# Designing a minibinder for a BlaI/MecI/CopY family regulator

The target is a BlaI/MecI/CopY family transcriptional regulator from the FCB group.

Target sequence: MPKVETLTKLEWEIMKHIWKNGQATVRDVHAALPPDQSRAYTTIQTYMERLIEKNYLTKKKIGLVNFYSAKVKEADTLRRETSHFVRRAFDGSFSKLAAFLFDTQNFNAEDLETIKRLIQEKERKND

Starting minibinder: NLDLAKMSRKQKILFGAARALQIAESYQRKYEESDPDDEDSFEYFKLANIYRFISDQFNIKAAQ

This is the structural model for those sequences.
Amino acid sequence: MPKVETLTKLEWEIMKHIWKNGQATVRDVHAALPPDQSRAYTTIQTYMERLIEKNYLTKKKIGLVNFYSAKVKEADTLRRETSHFVRRAFDGSFSKLAAFLFDTQNFNAEDLETIKRLIQEKERKND
Amino acid sequence: NLDLAKMSRKQKILFGAARALQIAESYQRKYEESDPDDEDSFEYFKLANIYRFISDQFNIKAAQ
Repeated sequence: MPKVETLTKLEWEIMKHIWKNGQATVRDVHAALPPDQSRAYTTIQTYMERLIEKNYLTKKKIGLVNFYSAKVKEADTLRRETSHFVRRAFDGSFSKLAAFLFDTQNFNAEDLETIKRLIQEKERKND
Repeated sequence: NLDLAKMSRKQKILFGAARALQIAESYQRKYEESDPDDEDSFEYFKLANIYRFISDQFNIKAAQ
């Protein structure tokens, strides 16, 4: 039974860097993290090895250096995160998600007009 | 006057896309207004991206 695990903020930042650049070393990631995610080099190395165990990364040794590449695409990760969210918040039911989205009880008139306009615009552009 | 019961299949799907995008934009604003060191800041970021993805899936379905 496959388990879907969400990414922590640090893991997400690591993956964003690798998705953008194609591959990275631990040093590359350590230097690239934003200030609020700055960690010691060895901590980042531990997280990158965890991401391999989670099947998000693969590594290849070139010379004495490990290069990490994404094993999954960002779009596939968003699909997994969304499925996990639907499972927790809507009991795994896309019908319940749809019912939530169609619930107009608290819509004001401006919101409804904006939605109506967007629908009409999409119908014209798709002709 | 929007009446969901009388909307076509495509119109209902587009309604779903528009609604999910509104929710994503609400979470995006919460993220932008939040302290980046606040743990809830990342949850707002994730929810914004999740609902944006949901909106995209509805738009793809509407084109079918």

All structures and outcomes here are model predictions, and experiments might show something different.

## Along the binder's two helices

Step 1. What happens with Lys6Asn in the binder's N-terminal loop and Gln11Glu in its first helix?

Result: The pair scores below the starting design. Position 6 has no lasting contact in either form. Gln11 lies against target Ile119 and hydrogen-bonds to target Glu123, whereas Glu11 only grazes them. Repulsion between the two glutamates is a likely cause, though neither replacement is tested alone.

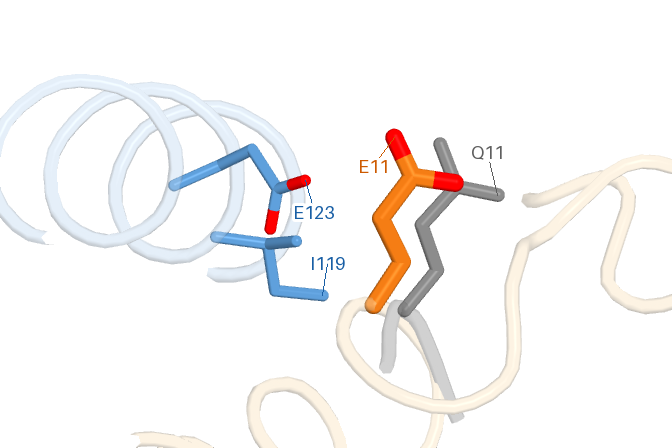
Gln11Glu beside target Ile119 and Glu123, with the old side chain gray, the new one orange and the target's residues blue. These views use one predicted model apiece and draw its polar contacts as dashes; some don't hold up in repeat predictions, and the text doesn't count them.

Step 2. How does Leu47Phe, in the second helix, fare?

Result: It ranks worse than the running best, which is still the starting design. Both side chains rest against target Phe85, so the contacts do not explain the drop. The larger, stiffer ring may simply fit less well.

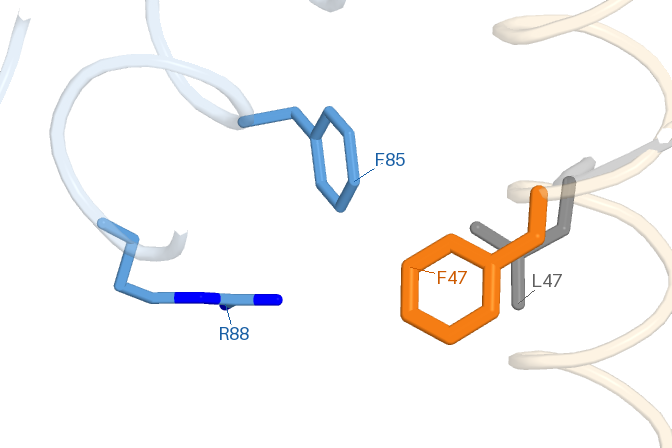
Leu47Phe with target Phe85 and Arg88.

Step 3. What does Asn59Asp do near the end of the second helix?

Result: The ranking is essentially unchanged, and Asn59 stays. Asparagine only brushes target Lys122, while aspartate settles against it and forms a salt bridge. The charge pairing may gain little more than it costs to draw both groups away from water.

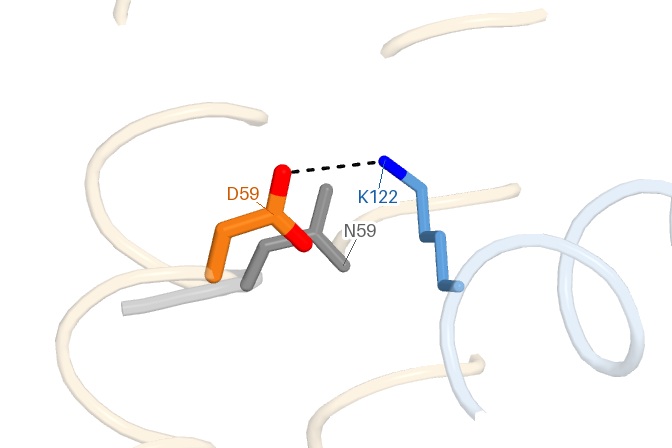
Asn59Asp with target Lys122.

## The N-terminal loop and the helix faces

Step 4. What follows from Leu2Tyr in the N-terminal loop together with Tyr51Asn in the second helix?

Result: The variant is expected to be a far weaker binder. In the running best, Leu2 touches target Leu112, and Tyr51 lies against target Phe85 and Phe100. The variant cannot be placed reliably, so its contacts are unknown. Losing the ring from an aromatic cluster is a plausible cause, but the bulkier residue at position 2 could also contribute.

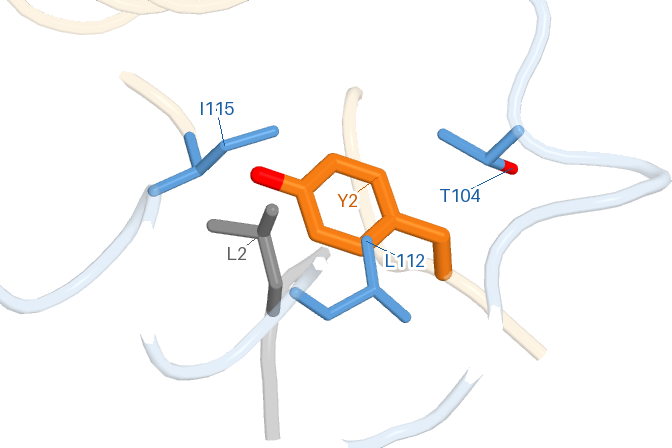
Leu2Tyr, laid onto the earlier design's pose, with target Thr104, Leu112 and Ile115.

Step 5. What is the effect of Phe42Met, early in the second helix?

Result: It scores about level with the running best and is not kept. Phe42 covers target Thr8, Lys9 and Trp12, while methionine reaches only Lys9. The binder's N-terminal loop meanwhile gains contacts with target Leu112, Lys116 and Ile119, which may offset the loss.

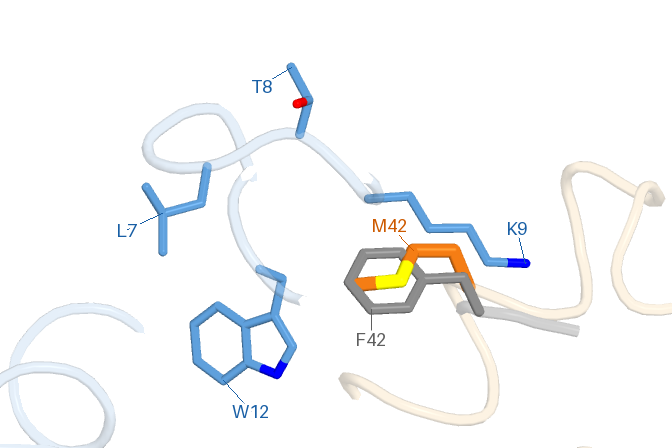
Phe42Met with target Leu7, Thr8, Lys9 and Trp12.

Step 6. How do Arg19Phe in the first helix and Phe53Thr in the second perform together?

Result: They are computed to be highly unfavorable. Arg19 normally lies along target Leu101 and Phe107, and Phe53 against target Leu78, Arg79 and Thr82. No dependable arrangement emerges for the variant. One replacement removes a flexible, charged chain and the other a broad nonpolar surface, and either could be responsible.

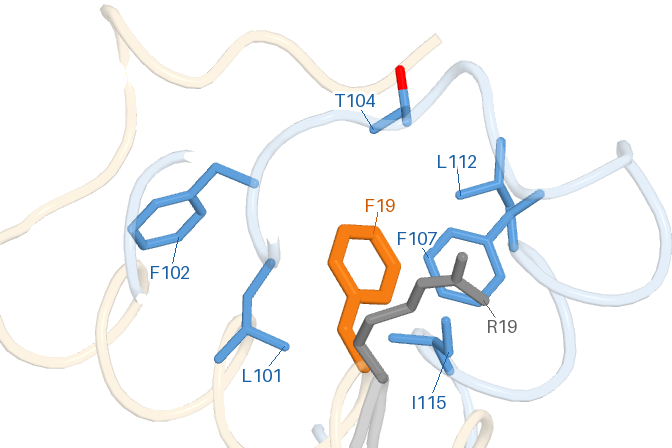
Arg19Phe with target Leu101, Phe102, Thr104, Phe107, Leu112 and Ile115.

Step 7. What about Arg19Glu on its own?

Result: This replacement is predicted to destabilize the complex severely, and the binder's placement becomes uncertain. Arginine offers target Leu101 and Phe107 a long hydrocarbon stem ending in a positive charge. Glutamate is shorter and negative, a likely mismatch for this greasy patch and for the nearby target Asp111. Arginine's reach and charge may both matter.

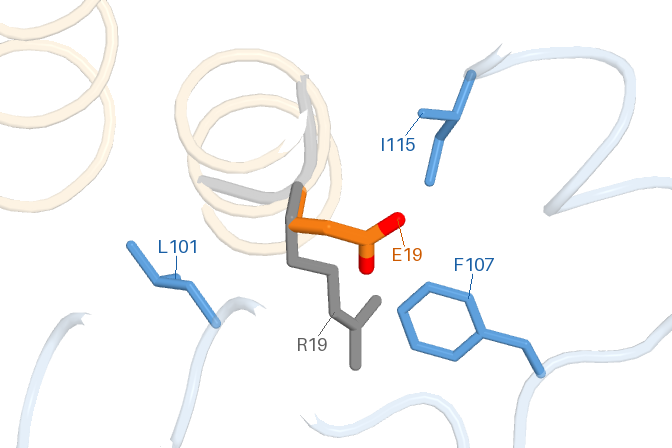
Arg19Glu, laid onto the earlier design's pose, with target Leu101, Phe107 and Ile115.

## Around binder position 15

Step 8. What comes of Leu4Met in the N-terminal loop with Phe15Gln in the first helix?

Result: The pair ranks far worse. In the running best, Leu4 meets target Phe102, and Phe15 nestles among target Phe102, Thr104, Phe107, Ile115 and Ile119. The variant's position is too uncertain to read contacts from. A polar amide in this largely hydrophobic pocket is the likelier problem, although the two replacements are not separated.

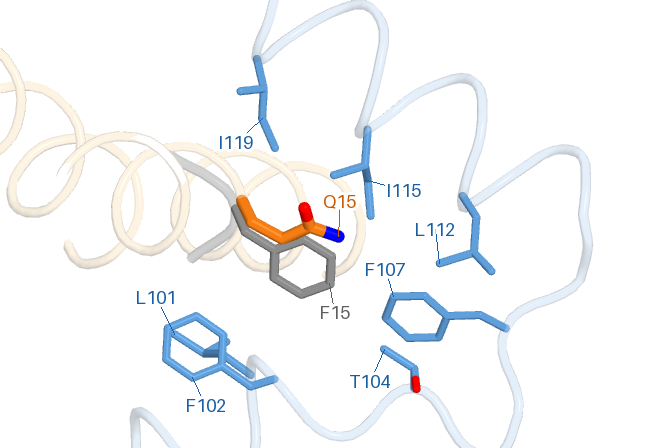
Phe15Gln, laid onto the earlier design's pose, with target Leu101, Phe102, Thr104, Phe107, Leu112, Ile115 and Ile119.

Step 9. How does Phe15Met compare?

Result: It ranks about the same as the running best and is not adopted. Methionine keeps target Phe102, Ile115 and Ile119 but lets go of Thr104 and Phe107. Binder Arg19 also gains a salt bridge with target Asp111. A flexible nonpolar chain appears able to stand in for the ring.

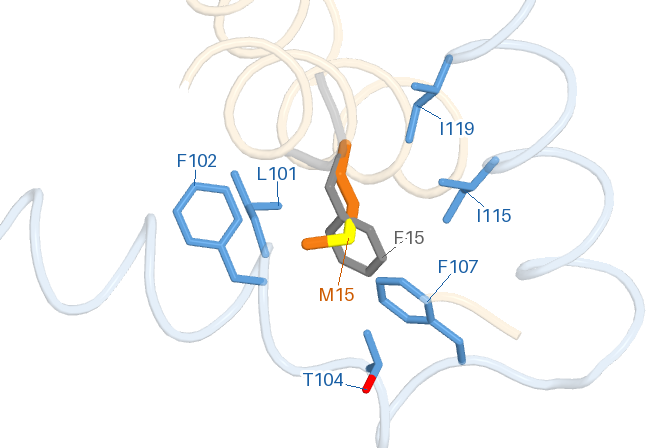
Phe15Met with target Leu101, Phe102, Thr104, Phe107, Ile115 and Ile119.

Step 10. And Phe15Leu?

Result: The computed effect is roughly neutral, so Phe15 remains. Leucine holds target Phe102, Phe107 and Ile119 while giving up Thr104 and Ile115. Elsewhere, binder Leu2 reaches target Thr104 and binder Gln22 hydrogen-bonds to target Asp111. Together with methionine, this suggests that the pocket needs hydrophobic bulk more than an aromatic ring.

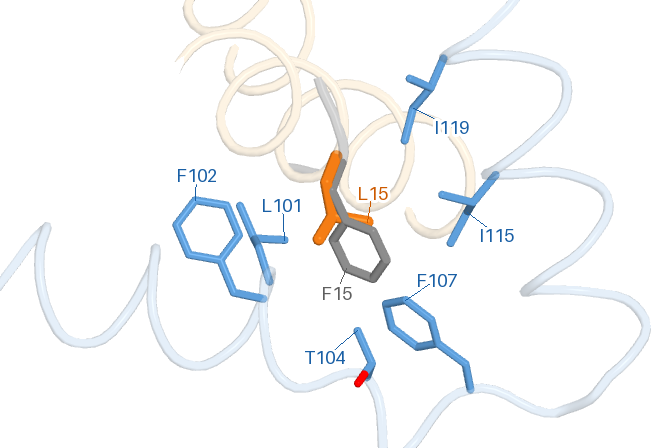
Phe15Leu with target Leu101, Phe102, Thr104, Phe107, Ile115 and Ile119.

Step 11. What happens when Met7His, in the N-terminal loop, accompanies Phe15Tyr?

Result: A weaker binder is expected. Met7 skims target Ile119, and histidine finds no steady partner. Tyr15 touches the same target residues as Phe15, so the contacts say little about the decline. Burying a hydroxyl could be costly, but the histidine may share the blame.

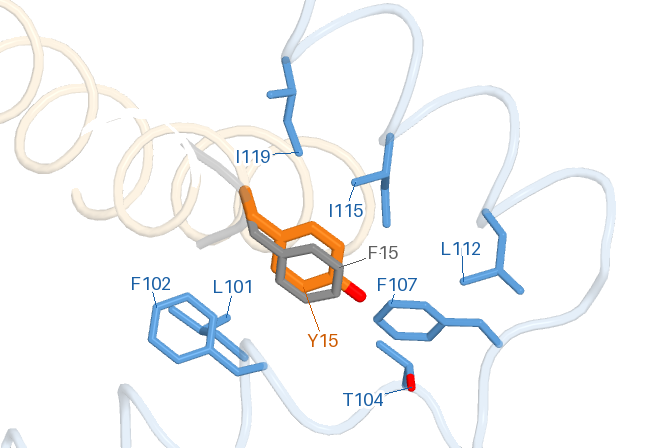
Phe15Tyr with target Leu101, Phe102, Thr104, Phe107, Leu112, Ile115 and Ile119.

## The connecting loop and the second helix

Step 12. How does the design respond to Lys12His in the first helix and Asp37Ser in the loop between the helices?

Result: It scores about the same, and neither replacement is retained. Position 12 only grazes target Phe102 in both forms. Asp37 sits near the like charge of target Asp36, while serine has no regular contact. The binder's N-terminal loop gains contacts too, yet no net benefit appears. Water may already screen the repulsion between the aspartates.

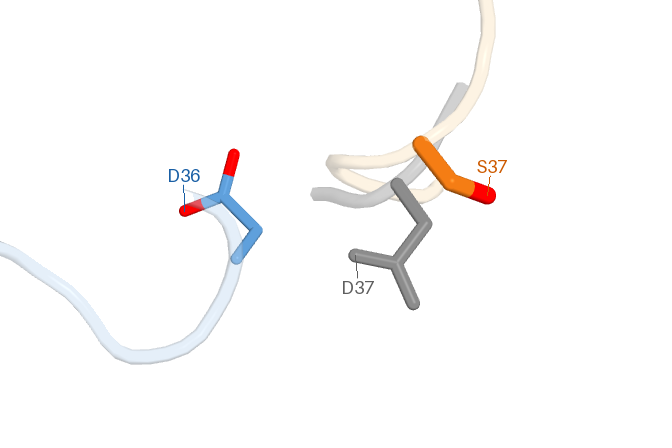
Asp37Ser with target Asp36.

Step 13. What do Ile50Ser and Phe58Ile, both in the second helix, bring?

Result: The design scores far below the running best, and the model cannot settle where it sits. Ile50 ordinarily lies against target Thr82 and Phe85, and Phe58 against target Leu101. Both replacements shrink a nonpolar side chain, and serine adds polarity, so either or both may undermine this hydrophobic face.

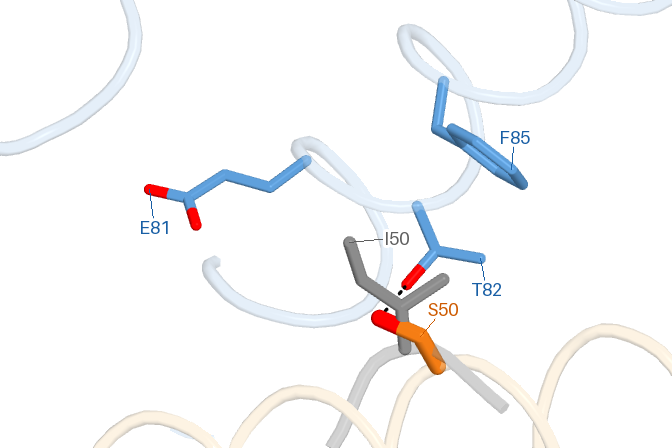
Ile50Ser with target Glu81, Thr82 and Phe85.

## Facing target Leu101 and Phe102

Step 14. What does Gly16Leu do in the first helix?

Result: It is predicted to stabilize the complex and becomes the running best. Glycine, lacking a side chain, hardly reaches target Leu101 and Phe102. Leucine fits against both and against target Ala98, probably filling a hydrophobic gap, and it also suits a helix better than glycine does. In the binder's N-terminal loop, Leu2, Leu4 and Met7 gain contacts with target Ile119, Lys116 and Phe102, respectively.

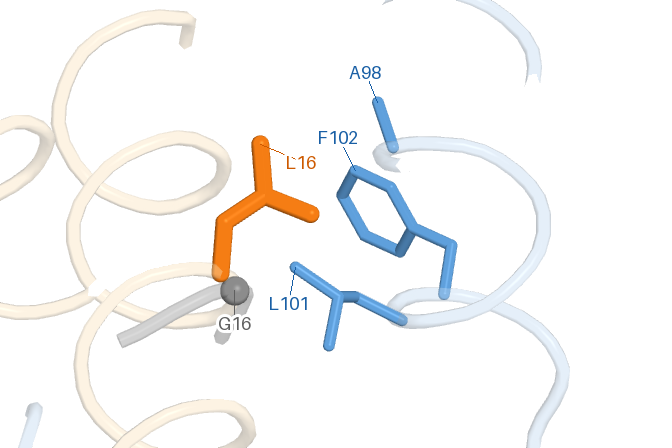
Gly16Leu with target Ala98, Leu101 and Phe102.

Step 15. With Leu16 in place, how do Met7Leu in the N-terminal loop and Phe58Tyr in the second helix fare?

Result: The pair ranks better, and both are carried forward. Leu7 keeps methionine's contact with target Phe102. Phe58 has only a glancing contact with target Leu101 in the Leu16 design, whereas Tyr58 rests firmly against it. This closer fit may outweigh the loss of a hydrogen bond from binder Asn59 to target Lys122, though neither replacement can be credited alone.

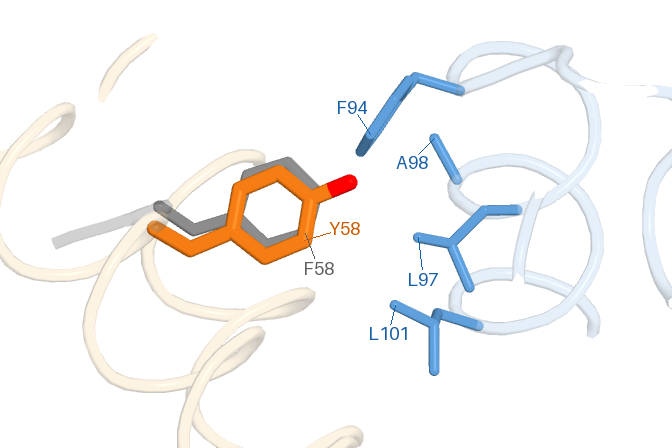
Phe58Tyr with target Phe94, Leu97, Ala98 and Leu101.

Step 16. What is the effect of Lys12Tyr in the first helix?

Result: The ranking hardly moves, and Lys12 stays. By now lysine already lies against target Phe102, and tyrosine does the same. The hydrogen bond from binder Asn59 to target Lys122 returns without a clear gain. Lysine's hydrocarbon stem may supply all the cover this spot needs.

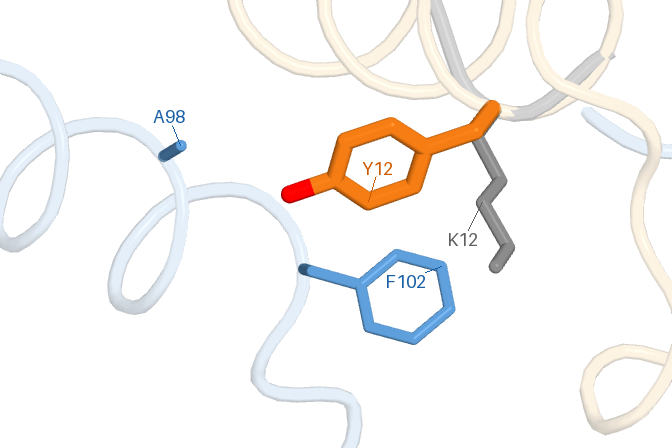
Lys12Tyr with target Ala98 and Phe102.

## Near target Lys9 and Asp36

Step 17. What comes of Tyr31Asp, late in the first helix, with Pro36Trp in the connecting loop?

Result: The combination is computed to be favorable and becomes the running best. Tyr31 touches and hydrogen-bonds to target Lys9, while Asp31 forms a salt bridge with it. Pro36 only skims that lysine, and Trp36 instead leans on target Asp36. Binder Ser41 gains a hydrogen bond to target Lys9, and binder Phe45 gains contacts with target Lys9 and Glu13. The gain may come from this whole rearrangement, as neither replacement is tested separately.

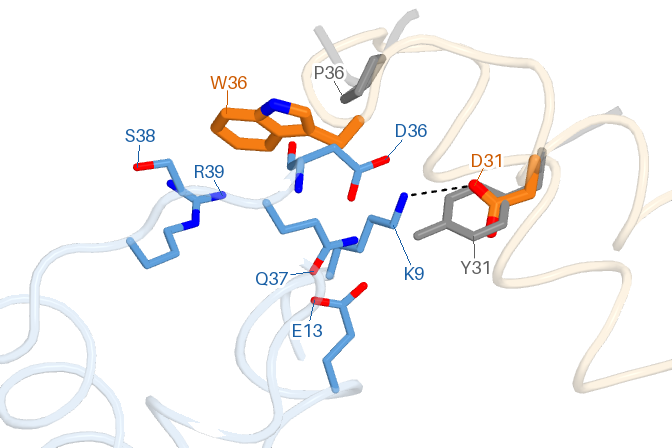
Pro36Trp and Tyr31Asp with target Lys9, Glu13, Asp36, Gln37, Ser38 and Arg39.

## The complete interface

The best design overall comes from step 17 and carries Met7Leu, Gly16Leu, Tyr31Asp, Pro36Trp and Phe58Tyr. It ranks far better than the start, and its interface is predicted with confidence.

Final minibinder: NLDLAKLSRKQKILFLAARALQIAESYQRKDEESDWDDEDSFEYFKLANIYRFISDQYNIKAAQ

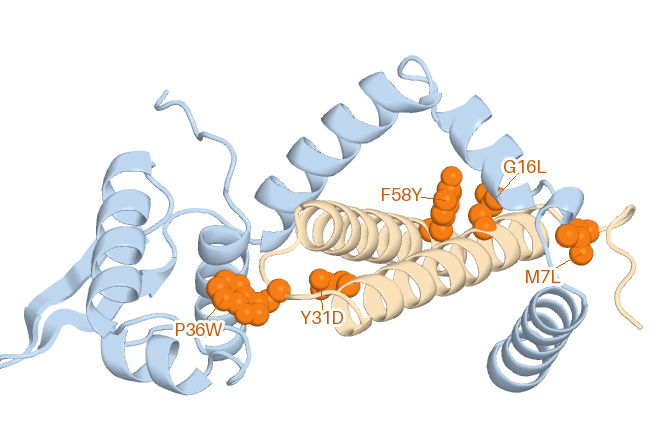
The whole final complex, with the target pale blue, the binder pale orange and the side chains that differ from the start as orange spheres.

## What this target wants from a binder

The predictions favor broad hydrophobic coverage of the target's C-terminal region. Binder position 15 needs a sizable nonpolar side chain near target Phe102 and Ile119, with phenylalanine, methionine and leucine ranking alike. Leucine at 16, against target Ala98, Leu101 and Phe102, gives the only gain traced to a single replacement. Arginine suits position 19, where it covers target Leu101 and Phe107 and, in the final model, pairs with target Asp111.

On the second helix, the models favor keeping Leu47, Ile50, Tyr51 and Phe53 against the target surface around Leu78, Thr82 and Phe85. They also favor Tyr58 beside target Leu101, together with Leu7 beside target Phe102. Apart from position 47, this evidence comes from paired replacements.

Among polar contacts, the preferred design has Gln11 facing target Glu123 and Asp31 facing target Lys9, with Trp36 nearby. An added salt bridge does not guarantee a gain, as Asn59Asp shows, and binder positions 12, 37 and 42 tolerate the changes tried.

The predictions argue against glutamate at 19 and phenylalanine at 47. With less certainty, they also discourage an acid at 11, polar groups at 15 and smaller side chains at 50, 51, 53 and 58.